A phenylalanine sits in a loop just past the end of a target strand, at one edge of the binding site on acetylxylan esterase. The starting design, a 64-residue minibinder, pairs its second strand with that target strand and rests its helix against a target helix. Every structure and binding effect described here is predicted by computation rather than measured.

Target sequence: MTVAMLRENAQNWAIDPDKIAVADFSAEGNLAGQLSVYWKKEWLEKETGYSSEMMKPNIAILAYPMLDCVKASGRTAINAWVNRAMLGEDATEERLKKVSPLYQVNSDVPPTFIWHTTEDTFVPVENSLAYVMELQKNQIPYEVHIYQKGEHGFALGDERTDSMPNHSQVNEQGATWVKLSLGWMRQIGFMK

Starting binder: MKFKRISDFFDPSFSRFDPFGEILEKEFSSSLALLLFFTDEDGNKFVYPFRKVDGKLEVYERKL

The predicted pose of the binder on its target:
């Protein structure tokens, strides 16, 4: 819905309706990932009232994404359990797969930039590694960066780590993802 | 469905994207749009359209 509203307002907002990026830094389901795999589905057209083309993201940028609610571990196991409870009597493995972008990758997924760290204890790096393998199988253009160091959500200021709000000095390698994502956008022609 | 414009530096949600805001103002084309999805510590979900108007970054917010 939100992407379609941007397209409806493109002329009024002076934006190119064919150059819409979606990004997500969420540990509780990845909305950009879900939109990436579902934007062309007919049932989503019925639910939103927008055509598939109005909902299409042109690229996706996924930061330490939770993409697998079925095999969730660490803190994502708690979130996946909550999602199962919220789905009610339909909280089967098949329903969890439907809300997990990992199991829904198809040839219509947009070009994707994804990054993660191996030390993320909140969302295990397997979420990104498995997703990239599915992108590869479907011949989706992608770039992936896996860093060793970095806690989940370091851009959010993790207060649980005893008030270390500025990780820029500790995570110089992880911070490169911003420049790398912009370079990738230029390389694929999304921006100049 | 309305988006609320974020107009100052005192919005805690915008401050979480300060590294992006600085880079977007330097690098983003005026014709591009970025939709940033975010979930806060309390589980509230938001969407932030970013766009550049006359060389200045505009950010809007909608709670999902």
């Amino acid at each position: 819905m939100t992407v379609a509203m941007l397209r409806e307002n493109a002329q009024n907002w002076a934006i190119d309706p064919d150059k819409i990026a979606v990004a997500d830094f969420s540990a509780e389901g990845n909305l950009a990932g879900q939109l990436s795999v579902y934007w062309k589905k007919e049932w989503l057209e019925k639910e939103t009232g927008y055509s598939s083309e109005m909902m299409k993201p042109n690229i996706a940028i996924l930061a330490y994404p939770m993409l697998d609610c079925v095999k969730a571990s660490g803190r994502t196991a708690i979130n996946a359990w909550v999602n199962r409870a919220m789905l009610g009597e339909d909280a089967t493995e098949e329903r969890l797969k439907k809300v997990s972008p990992l199991y829904q990758v198809n040839s219509d997924v947009p070009p994707t930039f994804i990054w993660h760290t191996t030390e993320d204890t909140f969302v295990p790096v397997e979420n990104s590694l498995a997703y990239v393998m599915e992108l590869q199988k479907n011949q989706i253009p992608y770039e992936v960066h896996i860093y060793q160091k970095g806690e989940h959500g370091f851009a959010l200021g993790d207060e649980r780590t005893d008030s270390m709000p500025n990780h820029s000095q500790v995570n110089e390698q992880g911070a490169t993802w911003v420049k790398l994502s912009l370079g990738w956008m230029r390389q694929i022609g999304f921006m100049k | 469905m309305k988006f609320k414009r974020i107009s100052d530096f005192f919005d805690p949600s915008f401050s979480r994207f300060d590294p992006f805001g600085e880079i977007l103002e330097k690098e983003f084309s005026s014709s591009l749009a970025l939709l940033l999805f975010f979930t806060d510590e309390d589980g509230n979900k938001f969407v932030y359209p970013f766009r550049k108007v006359d060389g200045k970054l505009e950010v809007y917010e909608r709670k999902l």

Each mutant is made from the template, the best design so far, and compared with it. All replacements are in the binder.

## I23F+L35Q

Q: What does I23F+L35Q do?

A: The mutant is expected to be a weaker binder. In the template, Ile23 on the helix touches target Val178 and Leu182, while Leu35 on the second strand nestles among target Thr2, Val3, Leu6 and Val22. No reliable structure emerges for the mutant. Polar glutamine may suit that greasy patch poorly, or phenylalanine may crowd the helices.

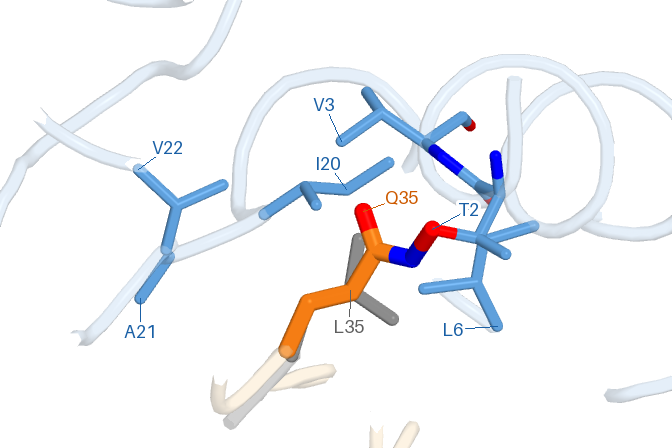
L35Q near target Thr2, Val3, Leu6 and Val22, with the old side chain gray, the new one orange and target residues blue. Dashes in these pictures mark polar contacts in a single prediction; only those that persist from model to model count as bonds in the text.

## F28I+L35I

Q: How does F28I+L35I fare?

A: Predicted binding is about the same, so the template stays. Binder loop position 28 loses target Met191, and Ile35 keeps its backbone hydrogen bonds but misses target Val22. New contacts from the binder helix to target Leu156 and Arg160 may compensate.

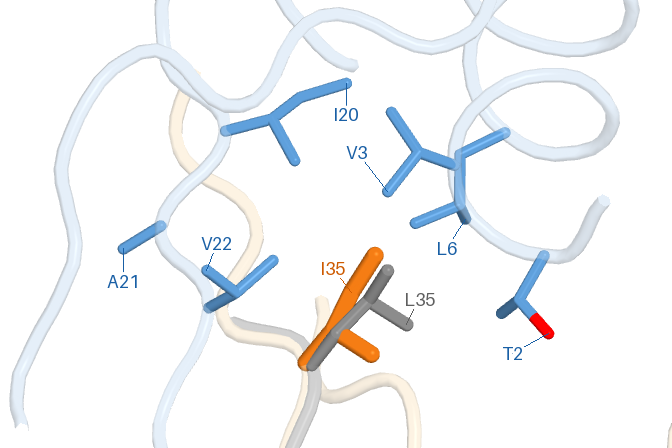
L35I among target Thr2, Val3, Leu6 and Val22.

## L34W+F38M

Q: What follows from L34W+F38M, both on the second strand?

A: This mutant is predicted to bind more weakly. Leu34 rests against target Ala21 in the template, whereas Phe38 has no consistent partner. Tryptophan may be too bulky beside the paired strands, but the mutant's placement is uncertain and neither replacement is tested alone.

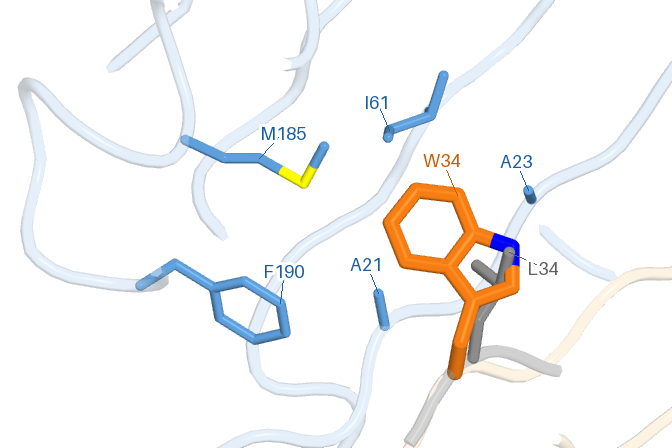
L34W near target Ala21, Ala23, Ile61, Met185 and Phe190.

## F3Y+I23V

Q: Does F3Y+I23V alter binding?

A: Expected binding is essentially unchanged, and neither replacement is kept. Phe3, on the first strand, only grazes target Trp13, and valine preserves the branched, nonpolar character that Ile23 presents to target Val178 and Leu182. Both changes are mild, though the resulting contacts cannot be trusted.

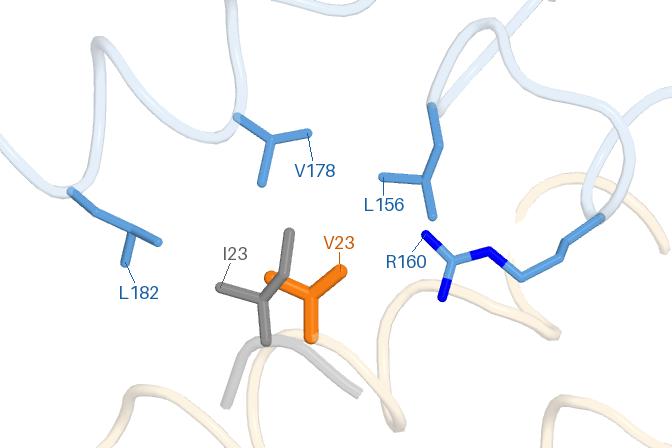
I23V near target Leu156, Arg160, Val178 and Leu182.

## L34E

Q: What happens with L34E?

A: A weaker binder is expected. Glutamate puts a charge where leucine meets the methyl group of target Ala21. Burying that charge is probably costly, although there is no dependable model of the complex to confirm it.

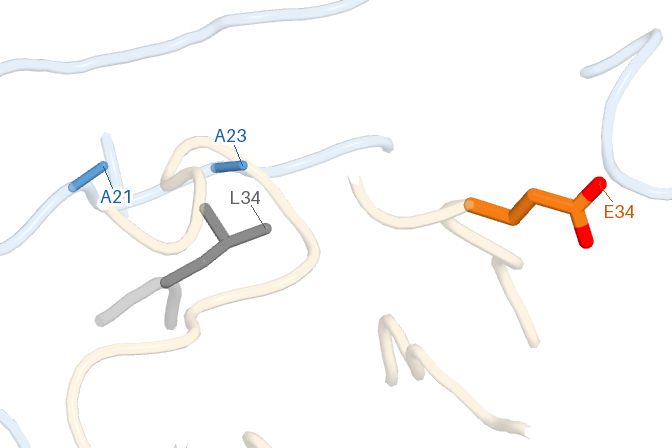
L34E laid onto the earlier design's pose, beside target Ala21 and Ala23.

## V47I

Q: What is the effect of V47I on the third strand?

A: The mutant is predicted to bind about as tightly as the template, which stays. Val47 touches target Thr2, and isoleucine adds just one carbon. Where that carbon goes is unclear, because the binder cannot be placed reliably.

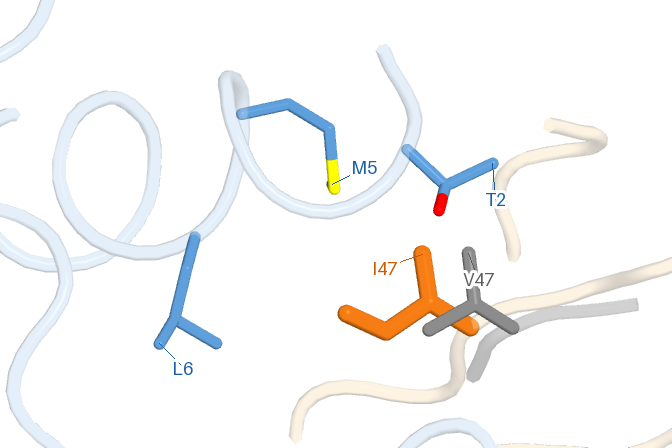
V47I near target Thr2, Met5 and Leu6.

## M1E

Q: How does the binder respond to M1E?

A: Predicted affinity holds steady, and the replacement is not kept. The binder's terminal methionine lies against target Met5, while glutamate finds no lasting partner. That contact seems dispensable, or is offset by new ones such as binder Pro49 with target Trp13.

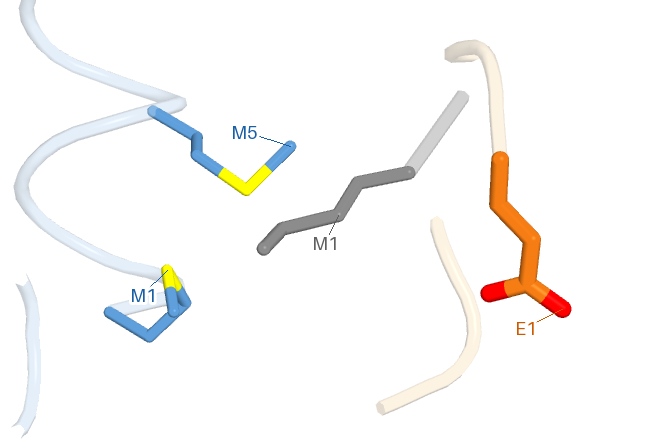
M1E beside the target's Met1 and Met5.

## L32I

Q: What comes of L32I, early in the second strand?

A: The mutant is predicted to bind more tightly and becomes the template. Isoleucine touches the same target residues as leucine: Lys19, Phe190 and Met191. The gains lie elsewhere, as binder Pro19 meets target Leu156 and Arg160, and binder Glu22 forms a salt bridge with that arginine. Isoleucine branches close to the backbone and favors strands, so it may help seat the whole binder.

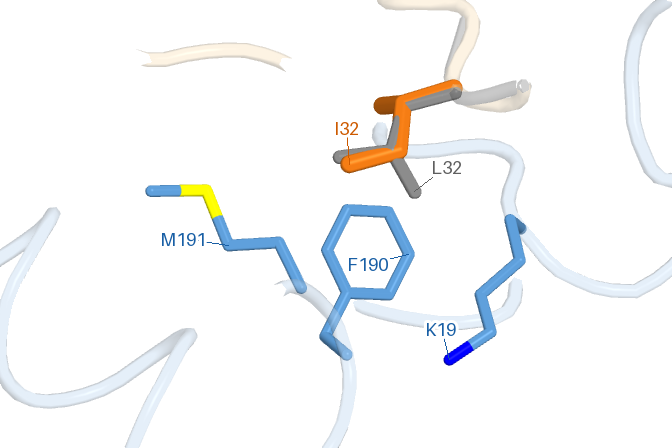
L32I with target Lys19, Phe190 and Met191.

## L34K+V47A

Q: Where does L34K+V47A lead?

A: It is expected to give a far weaker binder. Lysine brings a charge to the position facing target Ala21, and alanine shortens the side chain that reaches target Thr2. No trustworthy structure results, and either could contribute, but the earlier L34E result suggests that position 34 tolerates charge poorly.

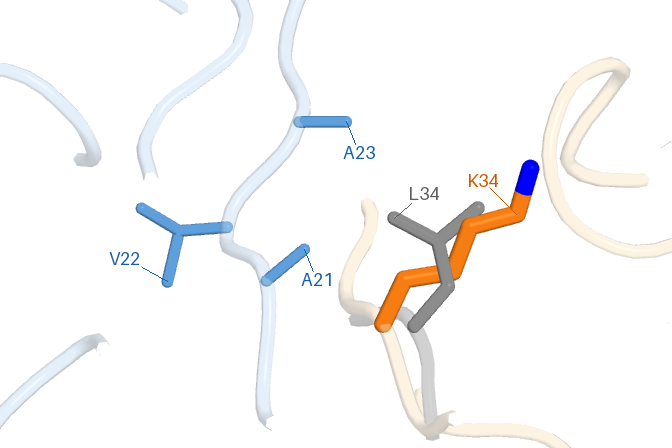
L34K beside target Ala21, Val22 and Ala23.

## F20Y+Y60A

Q: How does F20Y+Y60A compare?

A: Predicted binding is comparable, so the template stands. On the helix, Tyr20 keeps target Trp177, trades target Leu156 for Val178 and hydrogen-bonds to target Ser181. On the fourth strand, Ala60 loses the tyrosine's contact with target Trp13. The gains and losses may cancel.

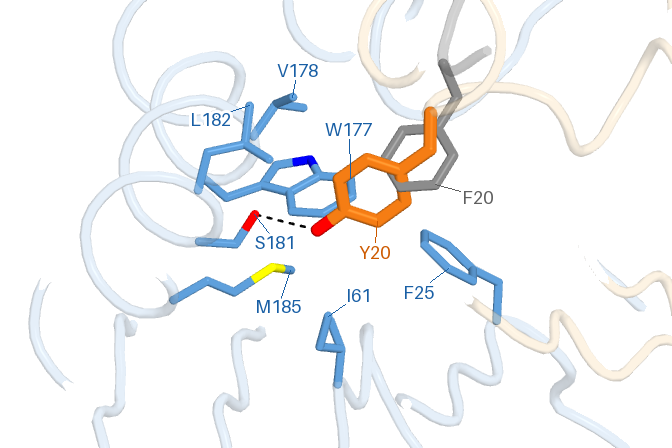
F20Y near target Phe25, Trp177, Val178 and Ser181.

## F37L

Q: What does F37L do on the second strand?

A: The mutant is predicted to bind more weakly. The template's Phe37 sits among target Val22, Asp24, Leu31 and Ala32. Leucine probably fills that space less fully than an aromatic ring, though the mutant's arrangement is uncertain.

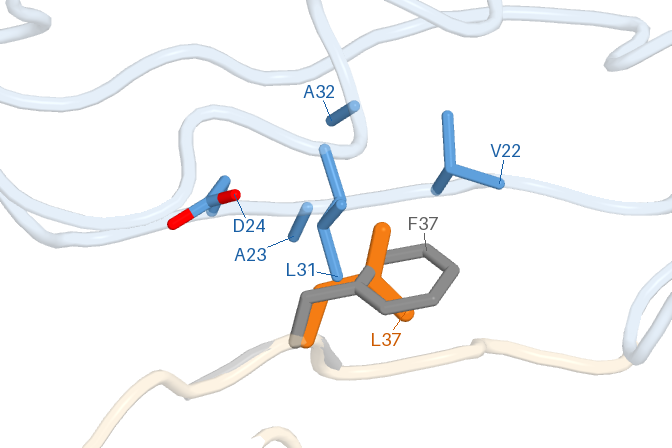
F37L among target Val22, Asp24, Leu31 and Ala32.

## F20M+S31G

Q: What is the result of F20M+S31G?

A: This is expected to be a far stronger binder, and both replacements are carried forward. Flexible Met20 keeps target Leu156 and exchanges target Trp177 for Phe25. Nearby, binder Phe17 also reaches target Phe25, and binder Arg16 hydrogen-bonds to target Gly153 and Gln169. Gly31, on the second strand, retains serine's backbone hydrogen bond to target Asp16. Methionine may let the helix settle better, but glycine's backbone freedom could matter too.

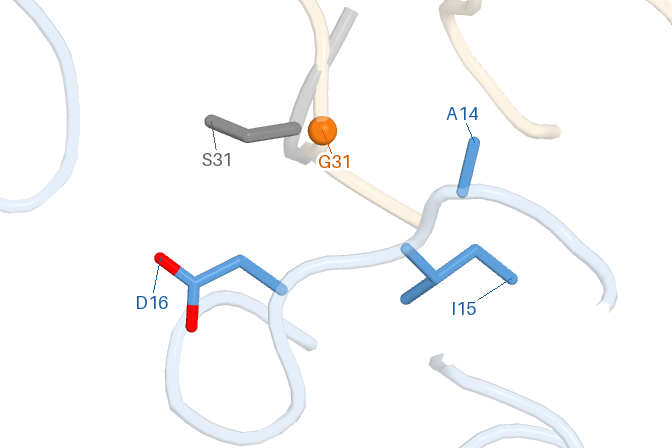
S31G beside target Ala14, Ile15 and Asp16.

## G21A

Q: Does G21A, in the helix, make a difference?

A: Tighter binding is predicted, making this the new template. The contacts do not explain it: neither residue consistently touches the target, and the binder loses the Arg16 hydrogen bonds and Met20's contact with target Phe25. Alanine favors helices more than glycine does, so it may steady the fold.

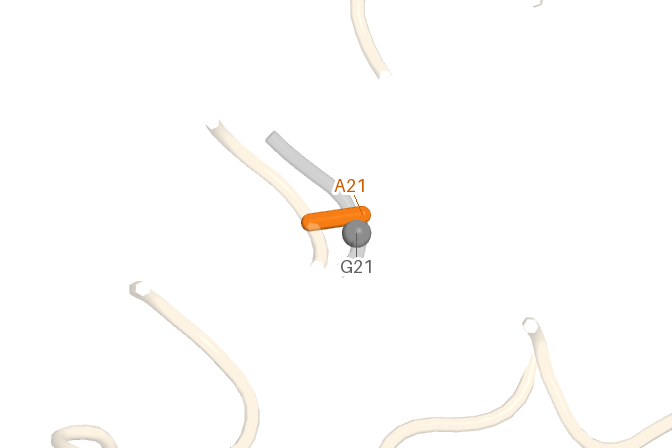
G21A, with no target residue close enough to be drawn.

## T39V

Q: How does T39V fare on the second strand?

A: The mutant is predicted to bind far more weakly. Thr39 lies against target Ser26 and hydrogen-bonds to it through both backbone and side chain. Valine is similar in size but lacks the hydroxyl, and merely brushes target Ala27 and Glu28. Binder Phe38 also loses target Phe25, suggesting that the hydroxyl anchors this end of the strand.

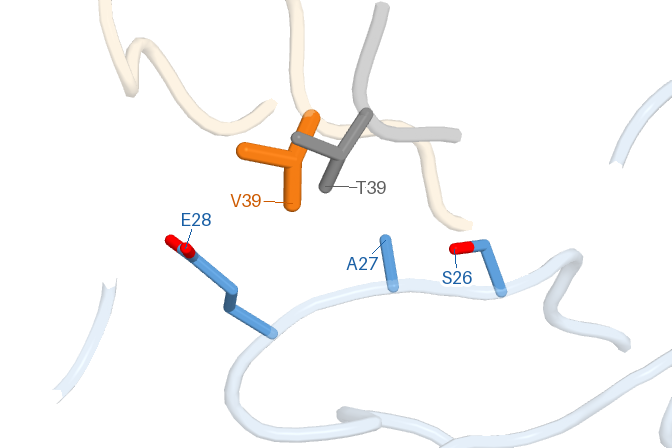
T39V near target Ser26, Ala27 and Glu28.

## F17A+F37Y

Q: What happens with F17A+F37Y?

A: The pair is expected to make a weaker binder. On the helix, Ala17 cannot reach target Phe25 as phenylalanine does. Tyr37 keeps the backbone hydrogen bonds and most neighbors of Phe37, losing target Ala32. The missing ring at position 17 is a plausible cause, though this mutant cannot separate the two.

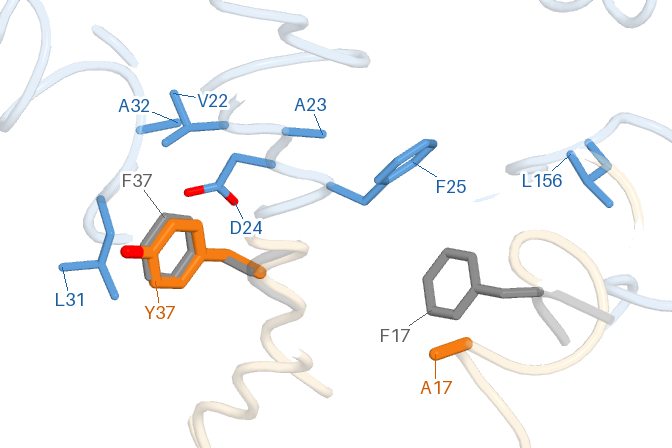
F17A+F37Y with target Val22, Asp24, Phe25, Leu31, Ala32 and Leu156.

## E25A+T39V

Q: What does E25A+T39V bring?

A: Predicted binding is far weaker. Binder helix position 25 has no regular target partner before or after, while Val39 leaves target Ser26 for Glu28 and Leu31. The binder shifts, and its helix loses contacts with target Phe25, Leu156 and Thr161. Since T39V alone causes a large drop, it is probably enough to explain this one.

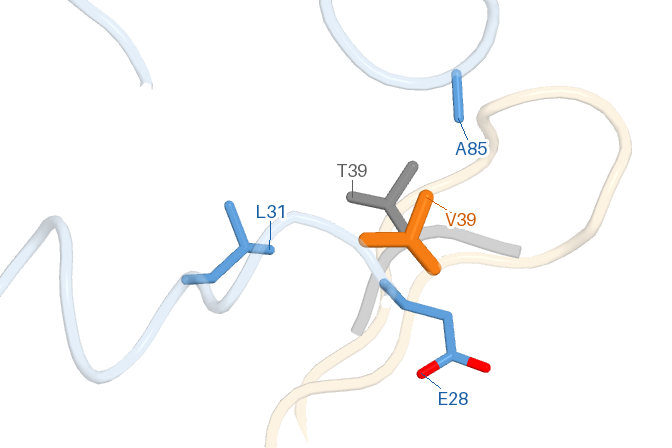
T39V near target Glu28, Leu31 and Ala85, with the old binder laid onto the new pose.

## D18L+F37Y

Q: How does D18L+F37Y turn out?

A: The mutant is expected to be a stronger binder, and both replacements are kept. Tyr37 preserves the contacts of Phe37, including target Ala32, while helix position 18 still has no settled target contact. Binder Leu34 gains target Ala23, and binder Leu35 gains target Leu6. Leucine may stabilize the helix better than aspartate, but neither replacement can be credited alone.

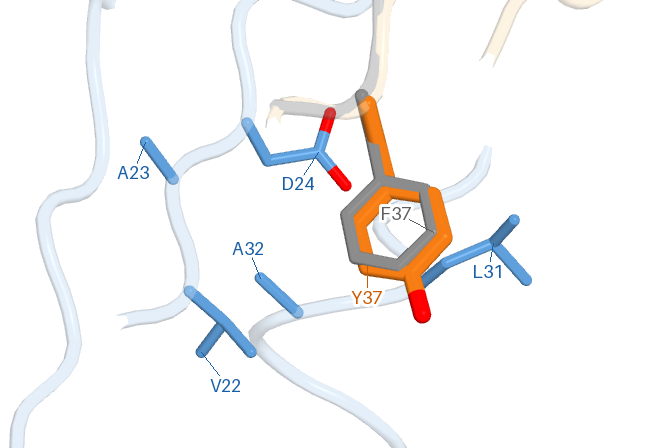
F37Y among target Val22, Asp24, Leu31 and Ala32.

## The resulting design

The best design overall carries D18L+F20M+G21A+S31G+L32I+F37Y. It is predicted to bind far more tightly than the starting design, and its interface is modelled with confidence.

Final binder: MKFKRISDFFDPSFSRFLPMAEILEKEFSSGIALLLYFTDEDGNKFVYPFRKVDGKLEVYERKL

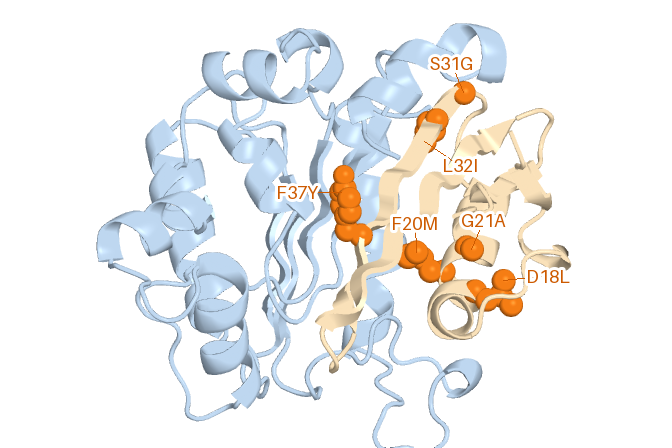
The whole final complex, with the target pale blue, the binder pale orange and side chains that differ from the start as orange spheres.

## What this target wants

The predictions favor a binder strand, positions 31 to 39, whose backbone pairs with target Asp16, Lys19, Ala21, Ala23 and Phe25. Along it they favor isoleucine at 32, leucine at 34, an aliphatic side chain at 35, an aromatic ring at 37 and threonine at 39 to hydrogen-bond with target Ser26.

On the binder helix, the favored design sets Phe17 against target Phe25, Pro19 and Met20 against target Leu156, and Ile23 against target Val178. Binder Glu22 and Glu27 add salt bridges to target Arg160 and Arg186, respectively. Helix-friendly residues at 21, and possibly 18, appear useful even without touching the target.

The clearest things to avoid are losing the hydroxyl at 39, placing a charge at 34 and shrinking the ring at 37 to leucine. Paired replacements also caution, less firmly, against great bulk at 34, a polar side chain at 35 and removing the ring at 17.